# Tuning a minibinder against a putative pre-16S rRNA nuclease

Target, a putative pre-16S rRNA nuclease from unclassified Candidatus Peregrinibacteria: MQKTRILGIDFGLKRVGVAISDSDCKIALPRDPIENNGYDGVLEKIASICDENSIKAIVLGYPVGFKGERTNIIEKVDDFCARLKDELNIAVILEDERYTTVQAHKYMNDAGIRKSRKQGLKDSISATIFLQVYLDKLNAELN

Starting minibinder: QLSDEEIMKEMQKRVKIAKKALKEMGEDDEEDIEERILQSLIVFLVKYNNSDPIELYKKFLNQ

The predicted pose of the binder on its target:
Amino acid sequence: MQKTRILGIDFGLKRVGVAISDSDCKIALPRDPIENNGYDGVLEKIASICDENSIKAIVLGYPVGFKGERTNIIEKVDDFCARLKDELNIAVILEDERYTTVQAHKYMNDAGIRKSRKQGLKDSISATIFLQVYLDKLNAELN
Amino acid sequence: QLSDEEIMKEMQKRVKIAKKALKEMGEDDEEDIEERILQSLIVFLVKYNNSDPIELYKKFLNQ
Repeated sequence: MQKTRILGIDFGLKRVGVAISDSDCKIALPRDPIENNGYDGVLEKIASICDENSIKAIVLGYPVGFKGERTNIIEKVDDFCARLKDELNIAVILEDERYTTVQAHKYMNDAGIRKSRKQGLKDSISATIFLQVYLDKLNAELN
Repeated sequence: QLSDEEIMKEMQKRVKIAKKALKEMGEDDEEDIEERILQSLIVFLVKYNNSDPIELYKKFLNQ
């Protein structure tokens, strides 16, 4: 099976943000988030997404920033990353999610994109942002 | 550094790529497709912005 797309994942305690690239890895597109009812359920959904969309790699957002409250989420992201690598046999790339998410949310609000028709699609904007950062780096290296 | 006209041209190319990709992934609701493309364009504008990204986006919609 030819694998061509890249999956972006923003792990959250309540919902997991999802983005998928086009087949030429040029643009990141937001997808419906996954409800987080436990690692097993989330991993099962991600495995289905990877199979159905011919995913060749996962870009996982990594929370680097203010210590304290984010220390708990960092530990959970580390656990999640280990489960991804162990169970899916797929490349996992970590992307720093600091600062770019805040600016994109601000622009979406300013443009009047305050409510998605689909519940939770806005929860995938962070995954879309850092997936796009990765795609831009990838395309710069190939040129 | 891209001019506003070059950015709008790139946005048009991205709309075509995005629509094709979403349909290939099984999305068939045109309003959902437009909403996903809109979010992707905002993400693009943040990174390649030579002027006010909101004003440029509104100009794009009116064409």

Every structure and outcome here is computed rather than measured.

## Round 1

Ile17Val/Ala18Tyr/Asn49Glu/Pro53Gly is predicted to impair binding relative to the starting design, our reference until another outperforms it. The smaller Val17 loses target Asp22 and only grazes Ile27, while Gly53 hardly reaches target Tyr107. These losses may outweigh Tyr18's added contact with target Ile27. Binder position 49 stays off the interface.

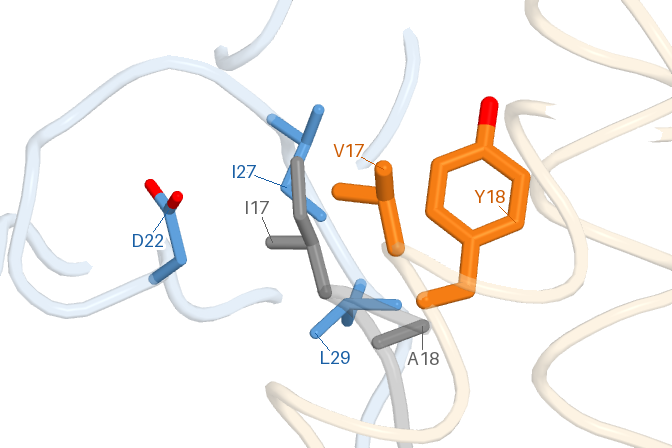
Ala18Tyr and Ile17Val near target Asp22, Ile27 and Leu29, with old side chains gray, new ones orange and target residues blue. Each close-up shows one of several predicted models, with close polar atoms joined by dashes; the text goes by what most predictions agree on, which may be fewer bonds.

## Round 2

For the binder carrying Leu22Val/Asp29Arg/Glu31Ala/Val46Tyr, modelled association is strongly disfavored relative to the reference. Binder Asp29 and Glu31 both form salt bridges with target Arg117. The swaps remove both and set a positive charge beside that arginine, a likely penalty. Tyr46 also loses target Gln103.

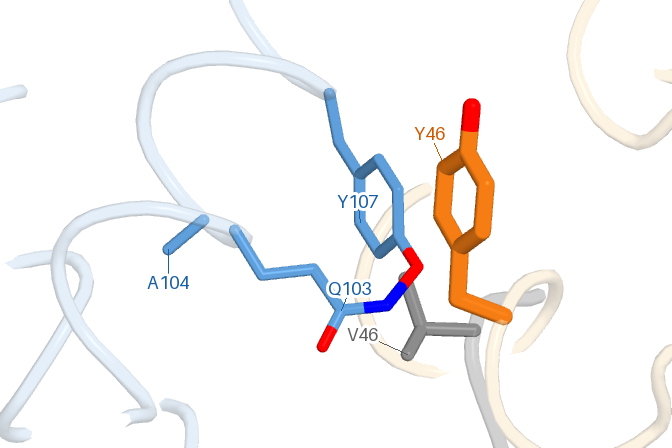
Val46Tyr beside target Gln103, Ala104 and Tyr107.

## Round 3

It would seem that Glu24Arg/Arg36Leu leaves predicted affinity much lower. Arg24 cannot keep glutamate's salt bridge to target Arg5. Leu36 still rests against target Pro30 and Leu121, but gives up a hydrogen bond to the Pro30 backbone and a salt bridge to target Asp32. Either swap could contribute.

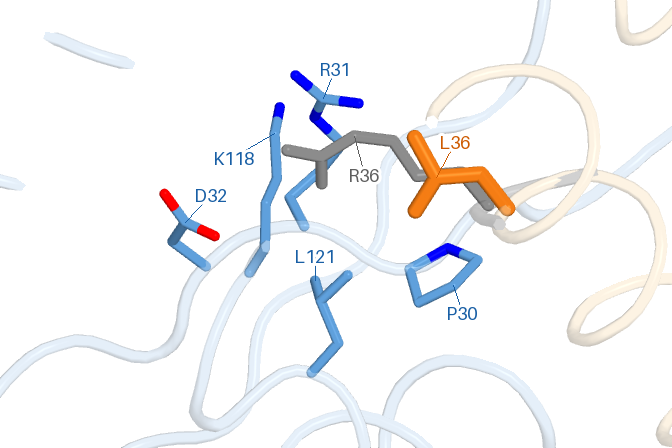
Arg36Leu among target Pro30, Asp32 and Leu121.

## Round 4

In the Met25Ile/Gln39Met/Ser40Leu/Pro53Met variant, the binder's computed hold on the target is weaker. Leu40 reaches target Ile27 and Leu29 but loses serine's hydrogen bond to the Ala28 backbone, perhaps a poor trade. Ile25 loses target Asn53, Met39 exchanges target Met108 for Ile125, and Met53 stays against target Tyr107.

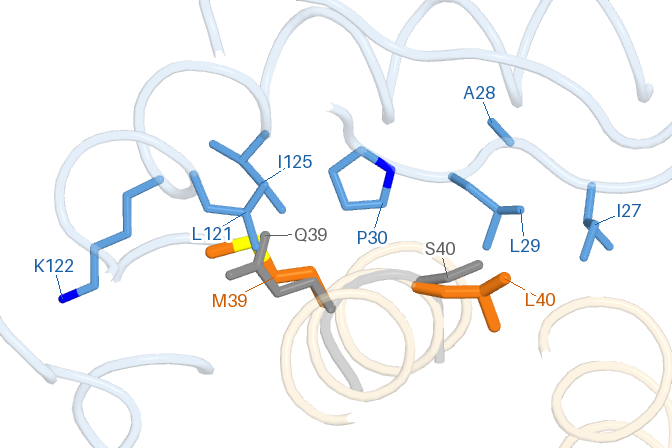
Gln39Met and Ser40Leu with target Ile27, Ala28, Leu29 and Ile125.

## Round 5

Glu35Gln/Arg36Met appears to have little effect on predicted binding, so the reference stays. Gln35 loses the hydrogen bond to target Ser116, while Met36 keeps the packing against target Pro30 and Leu121. Arginine's polar bonds disappear, but so does its unfavorable closeness to the target's positive Arg31 and Lys118, which may compensate.

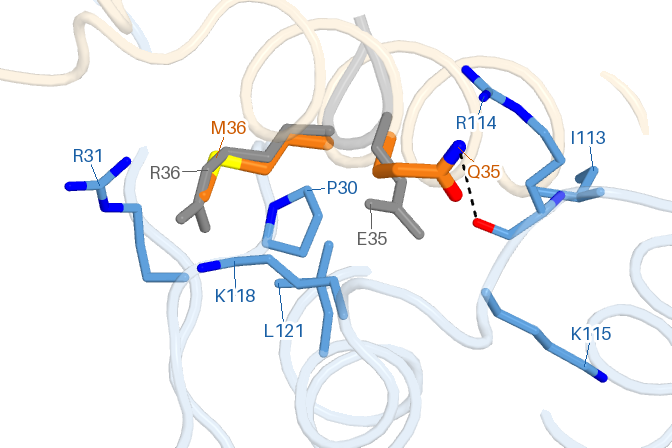
Arg36Met and Glu35Gln near target Pro30, Arg31, Lys118 and Leu121.

## Round 6

With Arg14Lys/Ala18Ser/Ala21Met/Leu22Ala, predicted association is heavily disfavored. Met21 spreads across target Ile20, Ser21, Asp22 and Leu29, but Ala22 no longer reaches Leu29. Binder Lys14 and Ser18 keep their positions' partners. A smaller, more polar covering may suit the target's hydrophobic Leu29 poorly.

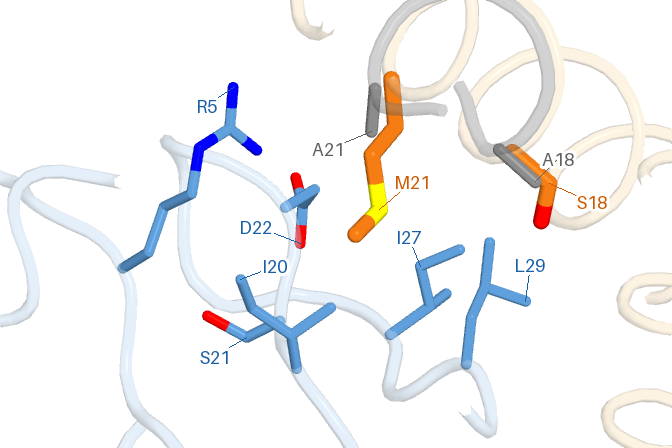
Ala21Met and Ala18Ser beside target Ile20, Ser21, Asp22 and Leu29.

## Round 7

Arg14Lys/Lys47Met seems to leave computed affinity lower. Lys14 keeps target Ile27 and adds a hydrogen bond to the target's Lys26 backbone, while Met47 moves from target Asp136 to Gln132 and Val133. Elsewhere, binder Glu31 and Val43 lose some packing. These mixed changes do not clearly explain the decline.

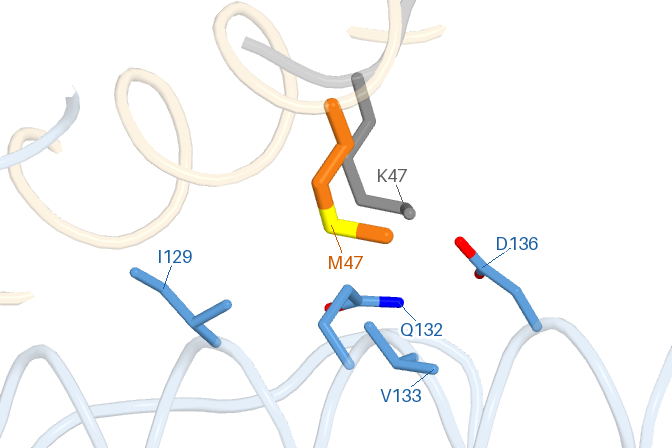
Lys47Met near target Gln132, Val133 and Asp136.

## Round 8

In the Arg36Leu/Tyr57Asp variant, the binder's grip is predicted to be weaker. Leu36 again keeps its packing without arginine's polar bonds, and Asp57 loses tyrosine's contact with target Ala111. Since round 5 tolerates losing those bonds, leucine's branched shape or the missing aromatic ring may matter more.

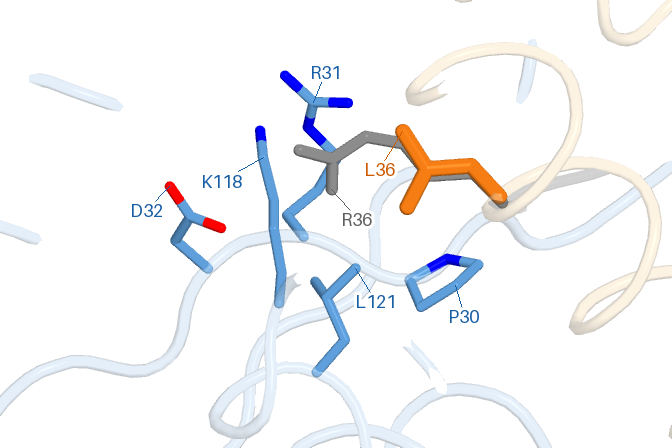
Arg36Leu with target Pro30, Arg31, Asp32 and Leu121.

## Round 9

Arg14Gln/Ala21Phe/Gln39Arg/Val46Ile is expected to impair binding severely. In the reference, all four positions touch the target, with Gln39 lying against target Pro30, Met108 and Leu121. The variant cannot be placed reliably on the target, so there are no new contacts to explain the result.

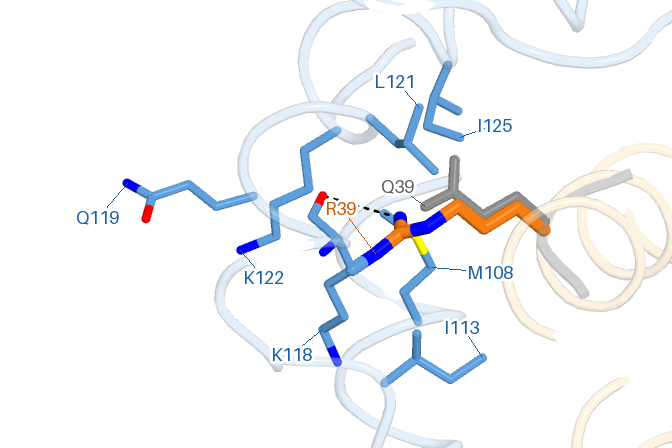
Gln39Arg with target Met108, Lys118, Leu121 and Lys122.

## Round 10

For the binder carrying Val46Met/Lys47Leu, modelled association is favored, and this design becomes the reference. Met46 keeps target Tyr107 and trades Gln103 for Ala104. Leu47 leaves target Asp136 for Gln132 and Val133. Better nonpolar packing along these target helices is a plausible reason, though neither swap is tested alone.

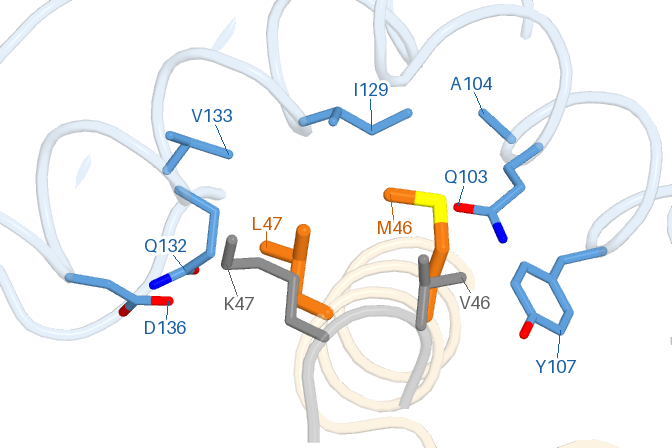
Lys47Leu and Val46Met against target Ala104, Tyr107, Gln132 and Val133.

## Round 11

It would seem that Ser40Gln/Ile42Leu leaves predicted affinity about where it was, and the pair is not kept. Gln40 preserves the hydrogen bond to the target's Ala28 backbone, adds one to target Gln132, and touches target Ile27 and Leu29. Leu42 adds target Tyr107 to Met108 and Ala111. Extra contacts alone need not bring a gain.

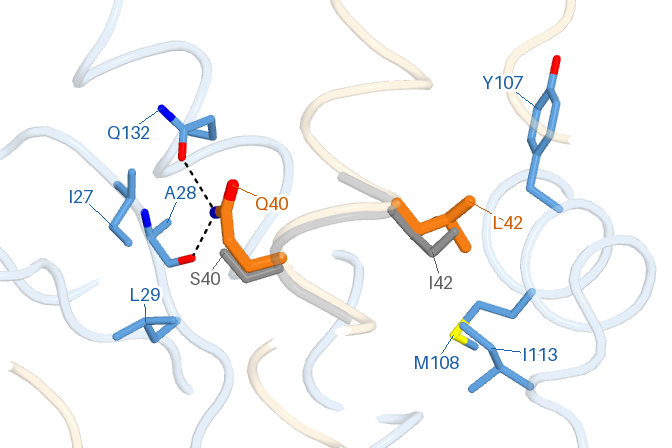
Ile42Leu and Ser40Gln near target Ala28, Tyr107, Met108 and Gln132.

## Round 12

In the Ala21Ser/Glu35Leu variant, the computed hold is essentially unchanged, and the reference stands. Ser21 gains a hydrogen bond to target Arg5. Leu35 gives up the hydrogen bond to target Ser116 and contact with Leu121, lying instead against target Ile113, Ser116 and Lys118. Gains and losses may cancel.

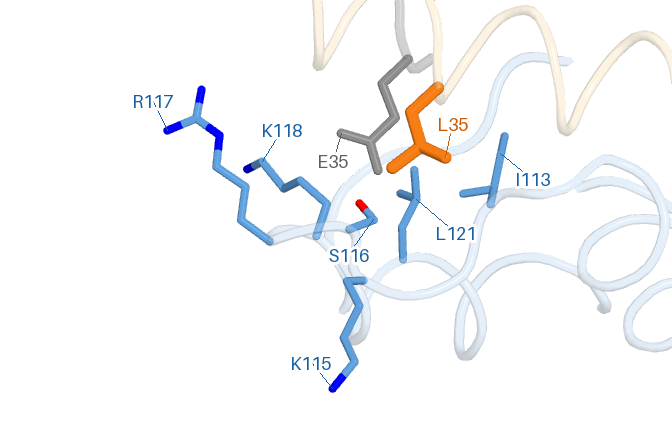
Glu35Leu among target Ile113, Ser116, Lys118 and Leu121.

## Round 13

Arg14Tyr/Ile17Gln appears to impair modelled binding sharply. Tyr14 still meets target Ile27, but Gln17 only brushes it and loses target Asp22. As in round 1, replacing binder Ile17 thins the packing, suggesting that its nonpolar bulk is useful here.

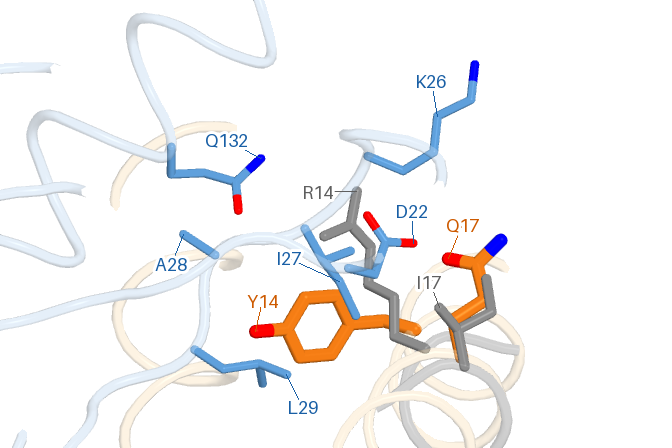
Arg14Tyr and Ile17Gln beside target Asp22 and Ile27.

## Round 14

With Glu35Leu/Ser40Gln/Tyr48Thr/Ser51Gly, predicted association is favored over the reference, and all four swaps carry forward. Leu35 again lies against target Ile113, Ser116 and Lys118, and Gln40 hydrogen-bonds to target Ala28 and Gln132. Thr48 drops tyrosine's hydrogen bond and packing with target Asp136, while binder position 51 remains out of contact.

Leu35 and Gln40 each appear earlier in a neutral pair, so the gain could come from combining them, from leaving out their earlier partners, or from the other two swaps.

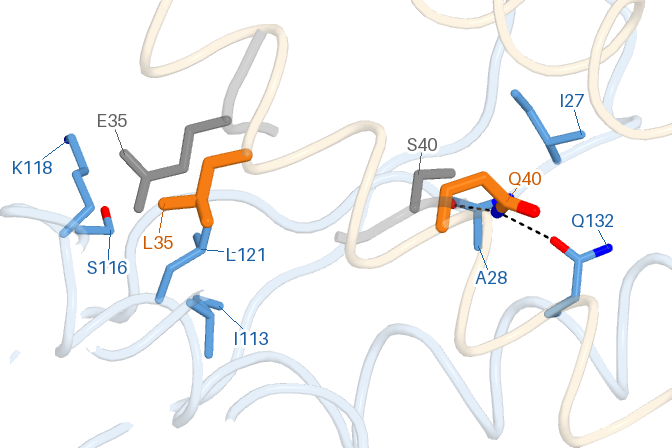
Glu35Leu and Ser40Gln with target Ala28, Ile113, Ser116 and Gln132.

## Round 15

Glu24Asp/Leu35Arg/Pro53Glu/Ile54Leu seems to leave computed affinity lower. Asp24 keeps its charge but loses the salt bridge to target Arg5, probably for lack of reach. Arg35 trades leucine's contacts for target Leu121. Glu53 still touches target Tyr107, whereas binder Leu54 no longer does.

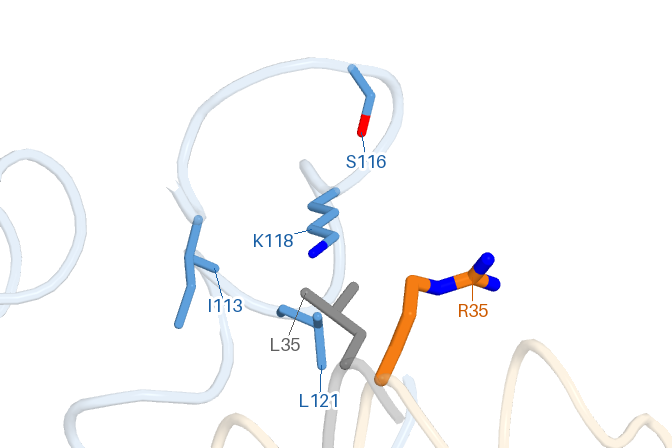
Leu35Arg near target Ile113, Ser116, Lys118 and Leu121.

## Round 16

In the Leu22Ile/Arg36Glu variant, the modelled grip is far weaker. Ile22 retains target Leu29. Glu36 gains a salt bridge to target Arg31 but loses the one to target Asp32, along with all contact with target Pro30. The tolerated Met36 of round 5 keeps that proline packing, so its loss may matter.

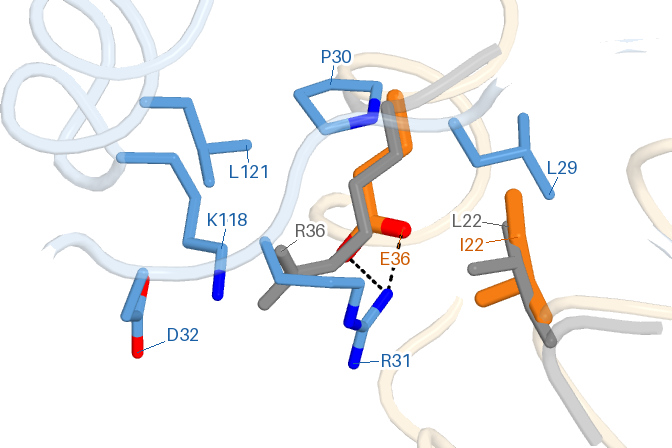
Arg36Glu and Leu22Ile with target Leu29, Pro30, Arg31 and Asp32.

## Round 17

Ala21Pro/Pro53Phe is predicted to impair binding greatly. Pro21 loses target Asp22, Phe53 stays against target Tyr107, and the binder shifts, shedding other contacts along its first helix. Proline cannot donate a backbone hydrogen bond and may distort that helix.

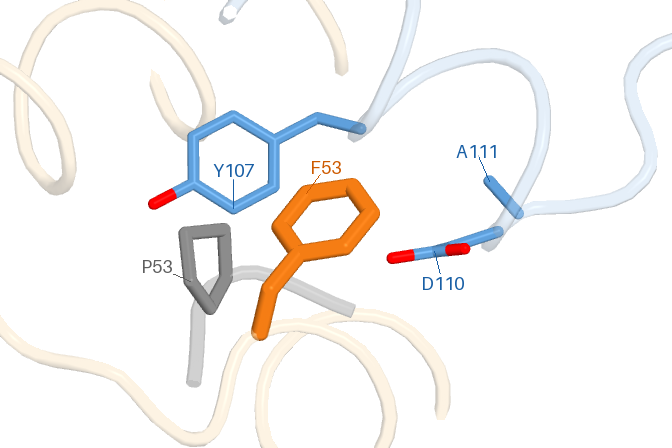
Pro53Phe beside target Tyr107, Asp110 and Ala111.

## Round 18

For the binder carrying Gln39Met/Tyr57Ala, computed association is disfavored. Met39 keeps glutamine's partners and adds target Ile113, but both Ala57 and binder Leu38 lose target Ala111. Together with round 8, this hints that tyrosine's bulk helps cover that spot.

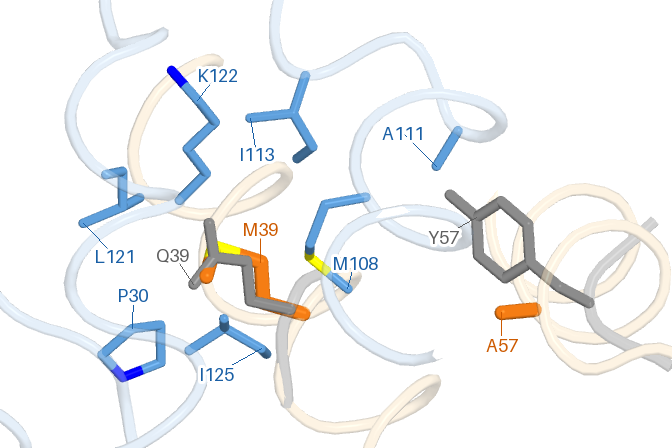
Gln39Met and Tyr57Ala near target Met108, Ala111 and Ile113.

## The final design

The best design comes from round 14 and is predicted to bind far better than the start. It carries Glu35Leu/Ser40Gln/Val46Met/Lys47Leu/Tyr48Thr/Ser51Gly.

Final sequence: QLSDEEIMKEMQKRVKIAKKALKEMGEDDEEDIELRILQQLIVFLMLTNNGDPIELYKKFLNQ

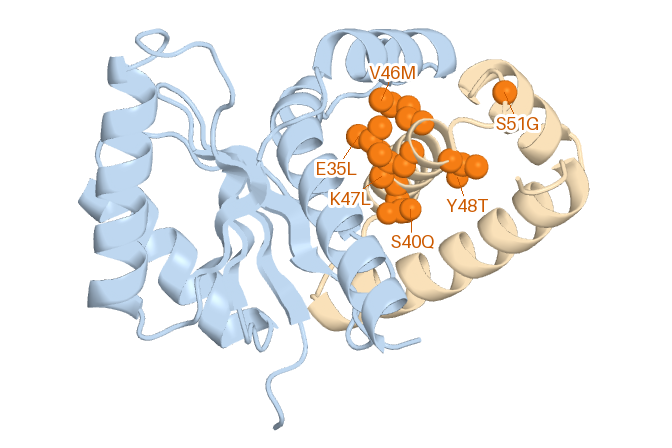
The final complex, with the target pale blue, the binder pale orange and side chains that differ from the start as orange spheres.

## What this target wants

Because swaps always come in groups, preferences at single positions are inferences. On the binder's first helix, the predictions favor nonpolar Ile17, Ala18 and Leu22 over target Ile27 and Leu29, a small residue at position 21, and Glu24 reaching target Arg5.

On the second helix, they favor hydrophobic side chains at several sites: Leu35 against target Ile113, Met46 against target Ala104 and Tyr107, and Leu47 against target Tyr99, Gln132 and Val133. Between them, binder position 36 suits a long arginine or methionine covering target Pro30 and Leu121. Gln39 shares that patch, and Gln40 offers hydrogen bonds to target Ala28 and Gln132. On the third helix, Pro53, Ile54 and Tyr57 cover target Tyr107 and Ala111.

The predictions disfavor designs that face target Arg5 or Arg117 with positive charge, shrink binder Tyr57, replace binder Arg14 or Ile17, put glutamate at binder position 36, or introduce proline into the first helix.